The starting design was a 117-residue nanobody set against a mostly helical surface of its target, an RNA polymerase sigma-70 region 4 domain-containing protein from an Oscillospiraceae bacterium. Every structure and outcome described here was computed, and none was confirmed by experiment. Residues are numbered sequentially along each chain, without an antibody numbering scheme.

Starting nanobody: QVQLAESGGGLVQPGGSLRLSCSASGGTDDIFRMGWYRQAPGKQRELVASIILLSKDYTNYADSVKGRFTISRDNVEKRVYLEMNNLKPEDTAVYYCNARTRRGYYWGQGTQVTVSS

Target: MDKQEQKKQYLSAYLLQEAKIERLKRMIDKNPANEKLYKEYIEKSQKIRTEIEEKISAVDDELLSELLFQKYVFGHTLEQVGYIINYSKRQTERLHRKALEKLIL

The two are predicted to dock like this:
Amino acid sequence: MDKQEQKKQYLSAYLLQEAKIERLKRMIDKNPANEKLYKEYIEKSQKIRTEIEEKISAVDDELLSELLFQKYVFGHTLEQVGYIINYSKRQTERLHRKALEKLIL
Amino acid sequence: QVQLAESGGGLVQPGGSLRLSCSASGGTDDIFRMGWYRQAPGKQRELVASIILLSKDYTNYADSVKGRFTISRDNVEKRVYLEMNNLKPEDTAVYYCNARTRRGYYWGQGTQVTVSS
Repeated sequence: MDKQEQKKQYLSAYLLQEAKIERLKRMIDKNPANEKLYKEYIEKSQKIRTEIEEKISAVDDELLSELLFQKYVFGHTLEQVGYIINYSKRQTERLHRKALEKLIL
Repeated sequence: QVQLAESGGGLVQPGGSLRLSCSASGGTDDIFRMGWYRQAPGKQRELVASIILLSKDYTNYADSVKGRFTISRDNVEKRVYLEMNNLKPEDTAVYYCNARTRRGYYWGQGTQVTVSS
């Protein structure tokens, strides 16, 4: 797997962890007896989200960091990100590749 | 819609201190980053300091202000502060507050900071 694909896979975990946290919260409501176990899983998922946020915030370019938050934390397509940051689709794709290059795992 | 209001600018002697404040109002719930930018006459607007508001606070500073300026926020309201210490003539600029949301960018009107004898 090349470095760009590894970084995309890493960043894509953010929304998966959000969905997992929401499911675990509902499982606590349904089965209070397992609350401690489910809270341990929630804490682990929250740590993964925080790590991803830290990595994106460390990108040494404000626009590139913004692009990564919009795509991977807020779940926008690159086309939608382009509208948000005022760049064409092609320019946004180029910026996305640059952002992944600057991301340090 | 997000509206930003800056305050705290003024005239100060070299070595002095100022505290800028920026209040956000309107649709503030999805603000994830607030920051300060500055623009001196004839120069491009540049980032001074920013704070990202997600799982926790993540701060960033321009190299030229590290150790002298501190960005912080109110724990309850969408308000950010810029504490500026050991001010220098080259810090003279209009300082703009910026907020970033899922939908776009919002700017304040700016507040003048002048560092002069």

The nanobody's F32 in CDR1, I52 and L54 in CDR2, and R102 in CDR3 gathered around an aromatic patch formed by target F69 and F74. Further along CDR2, S55, K56 and Y58 lay against the helix bearing target T50, E53, E54 and S57. Framework residues Y37 and L47 met target E62, while R100 in CDR3 formed salt bridges with target E62 and E66. Each candidate was built on the best design so far, called the template, and compared with it.

The first candidate combined S55T and Y58I in CDR2, and predicted binding improved. Threonine kept serine's hydrogen bonds to target E53, while its packing shifted from target T50 to Q46. Isoleucine still lay against target E53 and E54 but gave up tyrosine's hydrogen bonds and its contact with target S57. These contacts did not readily explain the gain, and neither edit could be credited alone. Both entered the template.

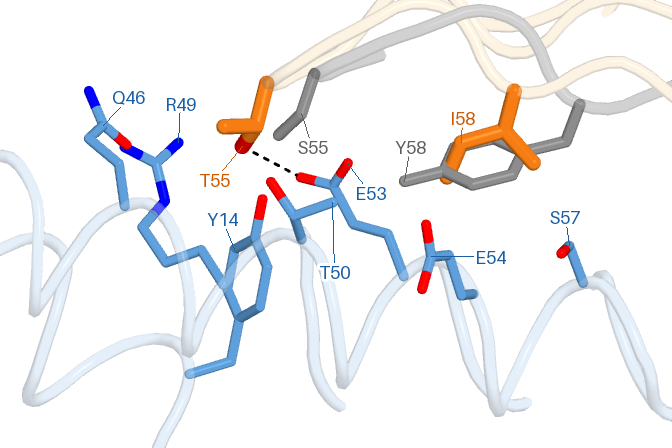
S55T and Y58I beside target Q46, T50, E53 and E54, with old side chains gray, new ones orange and target residues blue. These views use one predicted model apiece and draw its polar contacts as dashes; the description keeps to bonds found in a majority of the models.

With F32I in CDR1, the modelled interaction became much weaker. Phenylalanine had rested on target E66, F69 and F74, whereas the isoleucine variant could not be placed reliably on the target. A branched aliphatic side chain, though still hydrophobic, probably fitted this patch less well than a flat ring. The template kept F32.

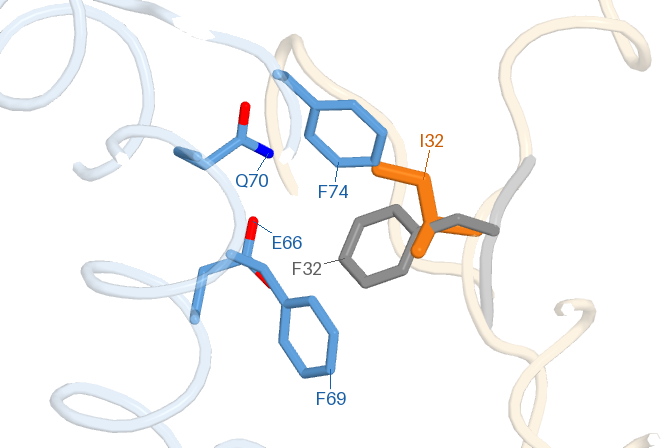
F32I overlaid on the template's pose, near target E66, F69 and F74.

Combining I58V with the CDR3 edits R102G and R103T reduced predicted binding, so none was kept. Valine reached target E54 but no longer E53. Glycine preserved the backbone hydrogen bond to target H76 but lacked arginine's packing against target F74, which binder L54 also ceased to touch. Position 103 remained peripheral. The shorter side chains may have left too little surface in contact.

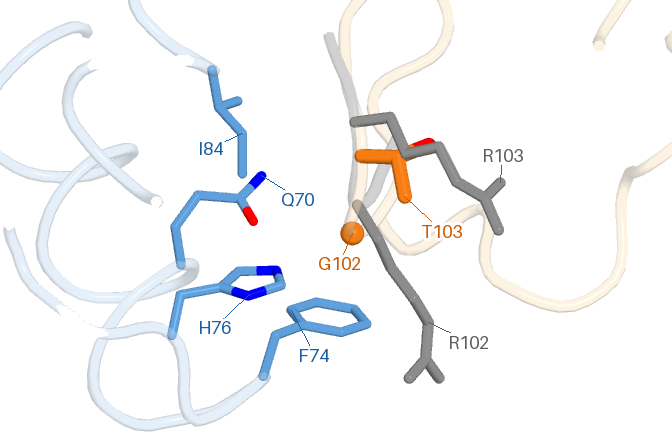
R102G and R103T with target Q70, F74, H76 and I84.

The CDR2 edit I52V was predicted to be helpful. Valine, one carbon smaller, packed against target F69 as isoleucine had. Elsewhere, binder T55 gained contact with target T50, and binder Y105 lost contact with target E66. The smaller residue may have let the loop settle more comfortably against the helix. V52 was carried forward.

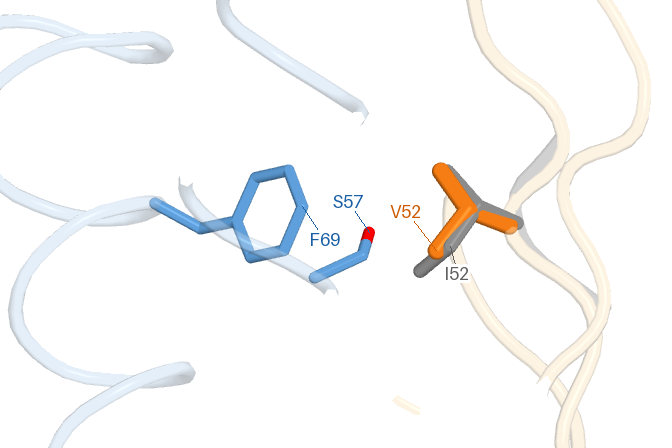
I52V alongside target S57 and F69.

A candidate carrying I58T, R100Q and G104E was computed to be highly unfavorable and was dropped. No dependable binding arrangement emerged. In the template, I58 had lain against target E53 and E54, R100 had paired with target E66, and G104 had only grazed target I84. Removing a positive charge and adding a negative one plausibly suited this acidic surface poorly, although the edits' effects could not be separated.

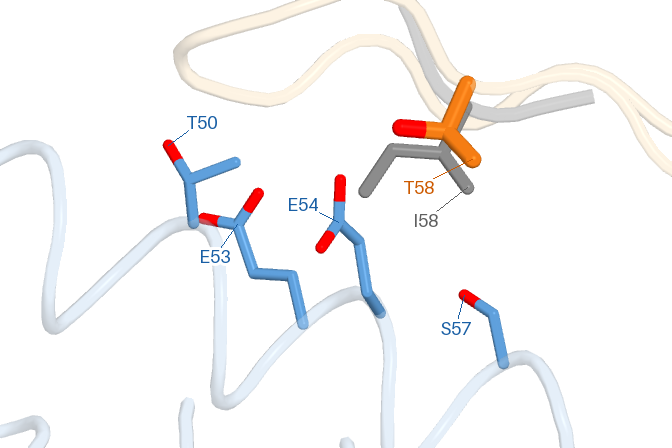
I58T superimposed on the template's pose, with target T50, E53, E54 and S57.

Predicted binding fell sharply with K56V and R103G, leaving the template as it was. Valine still touched target T50 but could not replace lysine's salt bridge to target E54. Neighboring binder T55 also lost its hydrogen bond to target T50 and its packing against target R49 and T50. Position 103 only skimmed target I84 before and after, which pointed toward CDR2 as the cause, though glycine might also have loosened CDR3.

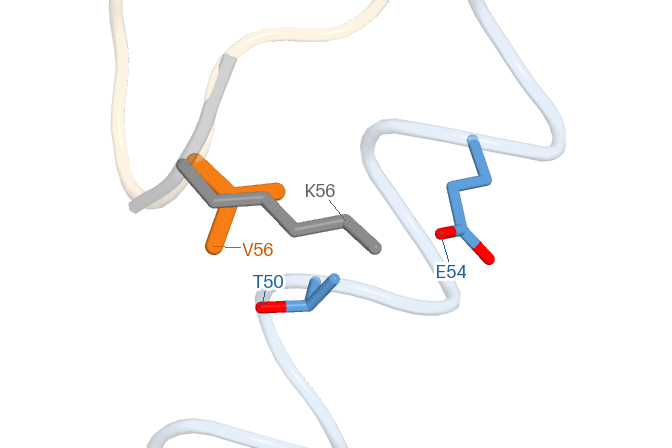
K56V next to target T50 and E54.

The adjacent edits R102L and R103V were predicted to be severely damaging and were discarded. R102 had leaned on target F74 and made a backbone hydrogen bond to target H76, while R103 sat at the margin near target I84. The candidate's position on the target was uncertain. Losing arginine's long reach, or positive charge near an acidic surface, could have contributed.

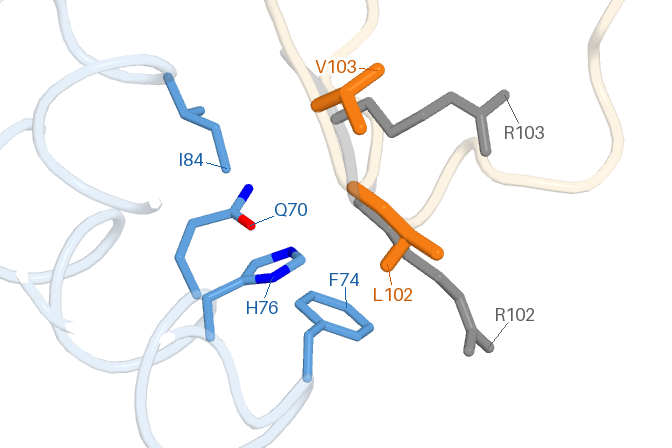
R102L and R103V shown with target Q70, F74, H76 and I84.

Next, R33K was joined to the reversions T55S and I58Y, and the modelled interaction weakened. Lysine formed a salt bridge with target E62, where arginine had only brushed target S65, and tyrosine regained its hydrogen bonds. Serine, however, lost threonine's packing against target R49 and E53 and its hydrogen bond to target T50. Binder Y37 and L54 also lost packing. The new polar contacts apparently did not compensate, and the template stood.

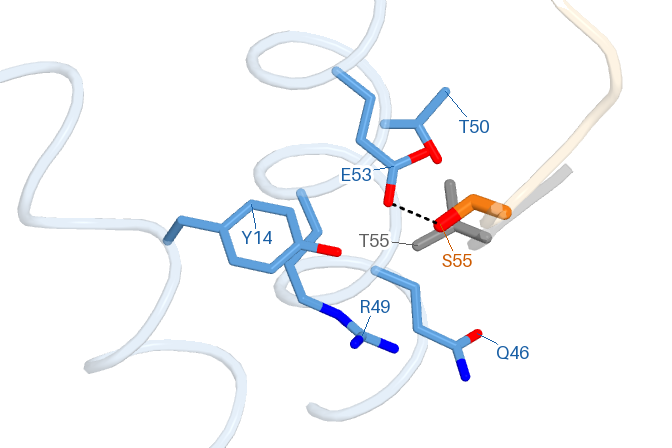
T55S among target Q46, R49, T50 and E53.

Changing CDR2 with V52M, L54Y and I58H greatly reduced predicted binding. V52 and L54 had shared target F69, with L54 also reaching target E53 and F74, and I58 had rested on target E53 and E54. The larger replacements may have crowded this region, but there was no reliable complex in which to check. All were left behind.

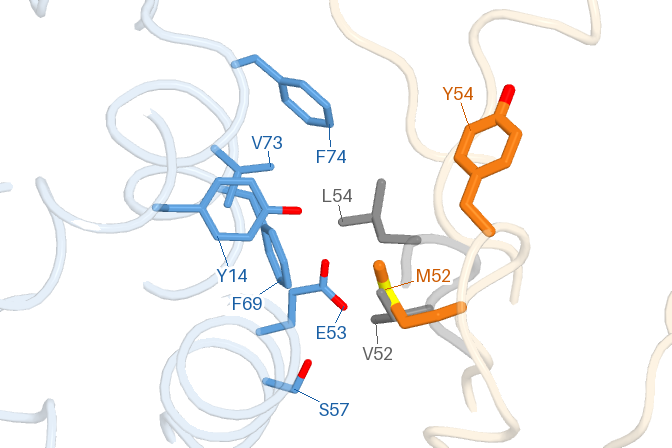
L54Y and V52M laid onto the template's pose, near target E53, F69, V73 and F74.

Together, F32I, R33Y and R103L were computed to be strongly unfavorable and were not adopted. The candidate had no convincing placement. Of the replaced residues, only F32 had made substantial contact, against target F69 and F74. Since F32I had already been very costly alone, it may have been enough to explain this result.

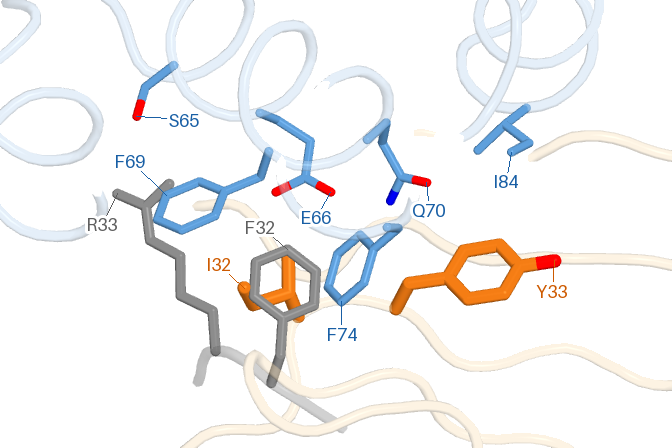
F32I and R33Y with target S65, E66, F69 and F74.

Pairing F32L with R103I made the modelled interaction far weaker, and the template was retained. Again the complex was too uncertain to show new contacts. Leucine branches differently from isoleucine but likewise offers no ring to target F69 and F74. That seemed a likelier cause than the change at outlying position 103.

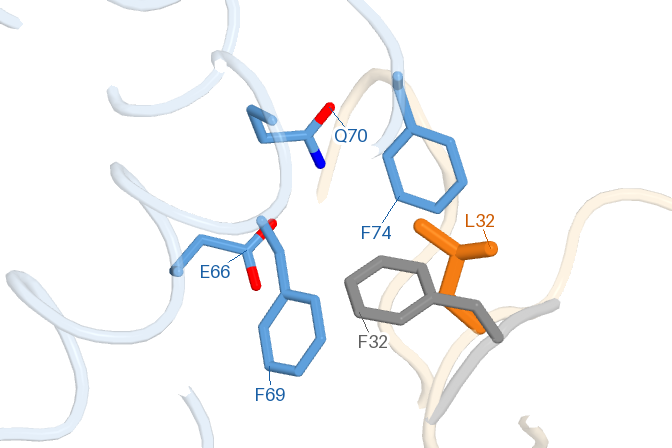
F32L placed on the template's pose beside target E66, F69, Q70 and F74.

On its own, T55V reduced predicted binding. Valine has nearly the shape of threonine, with a methyl in place of the hydroxyl. It packed against target Q46, R49 and E53 and preserved the backbone hydrogen bond, but the side-chain hydrogen bonds to target T50 and E53 disappeared. This close comparison suggested that the hydroxyl mattered, and T55 stayed.

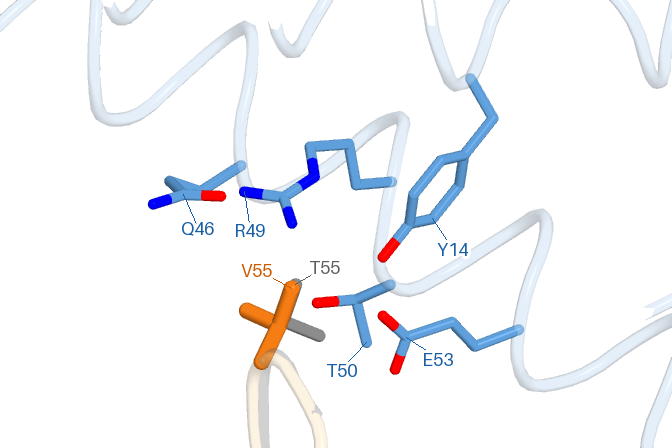
T55V facing target Q46, R49, T50 and E53.

The combination of F32Y, R103Y and Y105Q was predicted to be advantageous. Tyrosine at 32 maintained the ring's packing against target F69 and F74. In CDR3, Y103 only brushed target Q70 and I84, and the light contact at 105 moved from target I84 to E66. Binder L54 lost its contact with target F74. The contacts offered no clear reason for the gain, and all three edits passed into the template together.

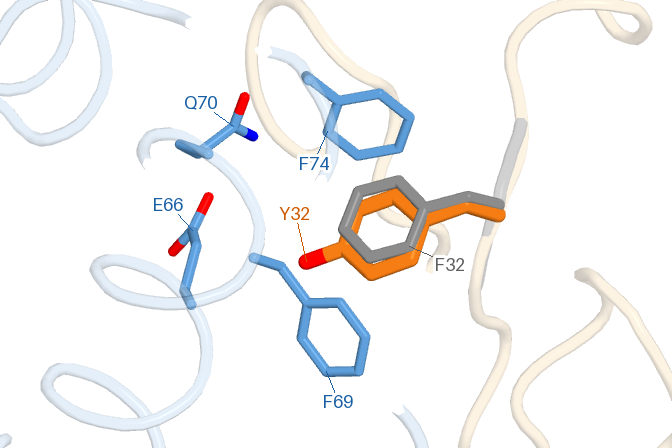
F32Y beside target E66, F69, Q70 and F74.

Y32D then cut predicted binding steeply and was rejected. The ring that had covered target F69 and F74 gave way to a short, charged side chain, and no trustworthy complex resulted. Aspartate was probably a poor partner for both the aromatic patch and nearby target E66.

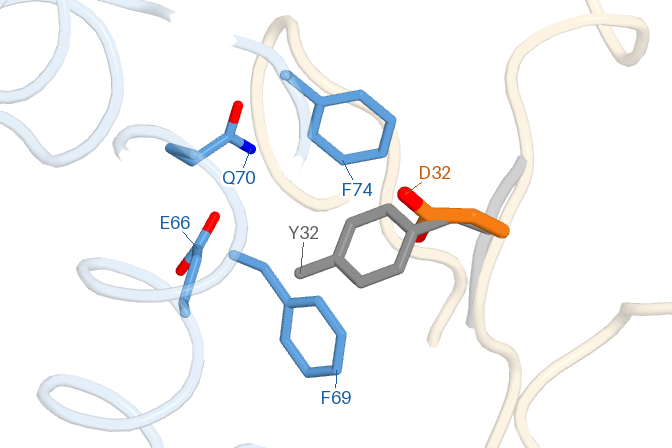
Y32D overlaid on the template's pose, with target E66, F69 and F74.

A candidate with Y32L and T55N was predicted to be very damaging, so the template remained. Its binding geometry was unresolved. Leucine removed the ring facing target F69 and F74, while asparagine altered the reach of a side chain that had hydrogen-bonded to target T50 and E53. Either change could have contributed.

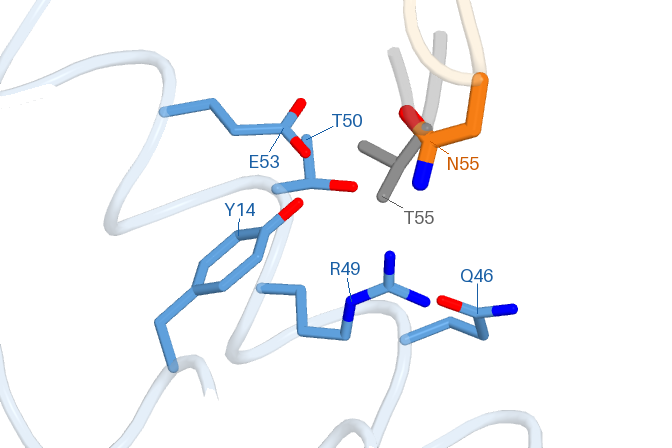
T55N superimposed on the template's pose, near target R49, T50 and E53.

The modelled interaction got weaker with T55A and I58F, and neither was kept. Alanine touched target T50 and retained the backbone hydrogen bond to target E53, but lost the bonds made by threonine's hydroxyl. Phenylalanine extended the packing at 58 to target S57, and binder S50 and N60 gained hydrogen bonds to target E62 and S57, respectively. A decline despite these additions fitted a role for the hydroxyl at 55.

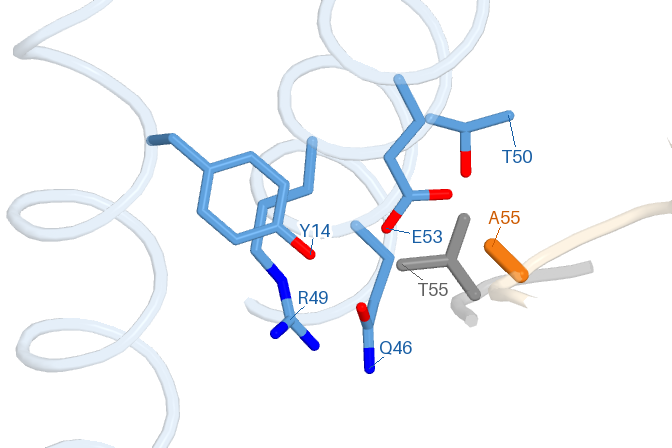
T55A with target Q46, R49, T50 and E53.

Y32L, K56Q and R100N, made together, were computed to be very unfavorable and were set aside. In the template, Y32 had covered the aromatic patch, K56 had touched target T50, and R100 had formed salt bridges with target E62 and E66. The candidate could not be positioned with any certainty, plausibly because it lost both ring packing and charge complementarity.

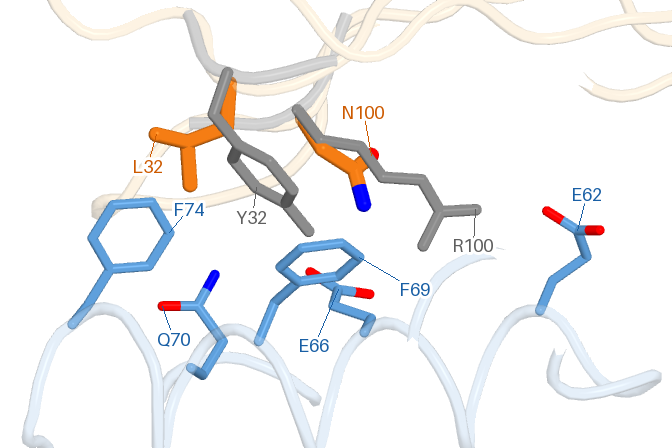
Y32L and R100N laid onto the template's pose, with target E62, E66, F69 and F74.

The reversion I58Y, made alone, left predicted binding essentially unchanged. Tyrosine kept the packing against target E53 and E54, reached target S57, and hydrogen-bonded to target E53 and the backbone of target T50. Such bonds may only repay the cost of taking polar groups out of water. The result hinted that S55T had driven the first candidate's gain, although the surrounding sequence now differed. The template kept I58.

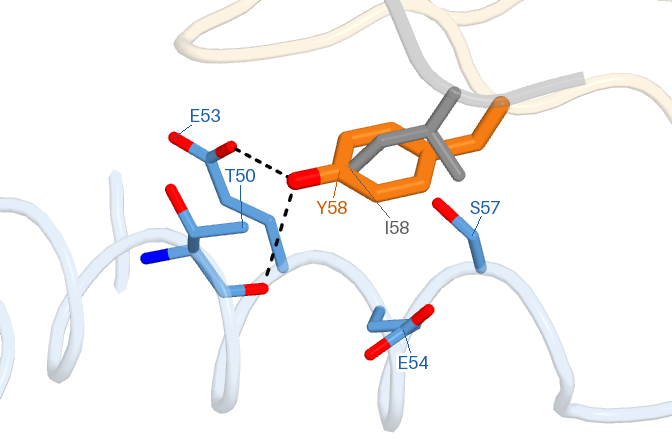
I58Y alongside target T50, E53, E54 and S57.

With Y32P, predicted binding was greatly reduced, and the edit was not retained. The variant had no credible placement on the target. Proline lacks the aromatic face that had met target F69 and F74, and its constrained backbone may also have distorted CDR1.

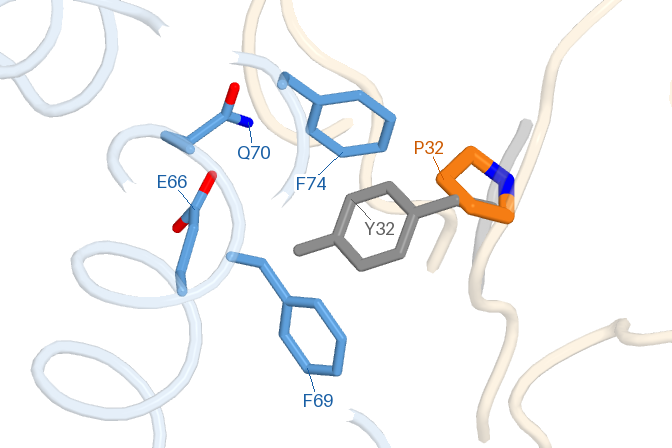
Y32P placed on the template's pose, near target E66, F69, Q70 and F74.

The best design overall carried F32Y, I52V, S55T, Y58I, R103Y and Y105Q. Its predicted binding was much improved over the start, and its interface was modelled with confidence.

Final nanobody: QVQLAESGGGLVQPGGSLRLSCSASGGTDDIYRMGWYRQAPGKQRELVASIVLLTKDITNYADSVKGRFTISRDNVEKRVYLEMNNLKPEDTAVYYCNARTRYGQYWGQGTQVTVSS

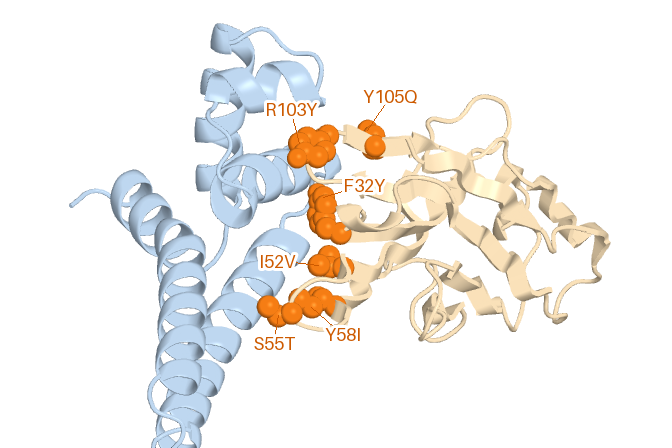
The whole final complex, with the target pale blue, the binder pale orange and side chains that differ from the start as orange spheres.

Against this target, the predictions favored an aromatic residue, phenylalanine or tyrosine, at binder position 32 to cover target F69 and F74. Around it they favored a compact valine at 52, with L54 and R102 left in place. At 55 they preferred threonine, which offered both packing and a hydroxyl for target T50 and E53, whereas 58 accepted isoleucine or tyrosine about equally. The best design also kept K56 beside the target helix and R100 paired with target E62 and E66, supported by framework Y37 and L47.

The predictions argued most clearly against aliphatic, acidic or proline residues at 32 and against removing the hydroxyl at 55. They also disfavored enlarging 52 and 54 together or replacing the basic residues at 56, 100 and 102, though those changes appeared only alongside other edits. Extra hydrogen bonds alone did not guarantee a stronger modelled interaction.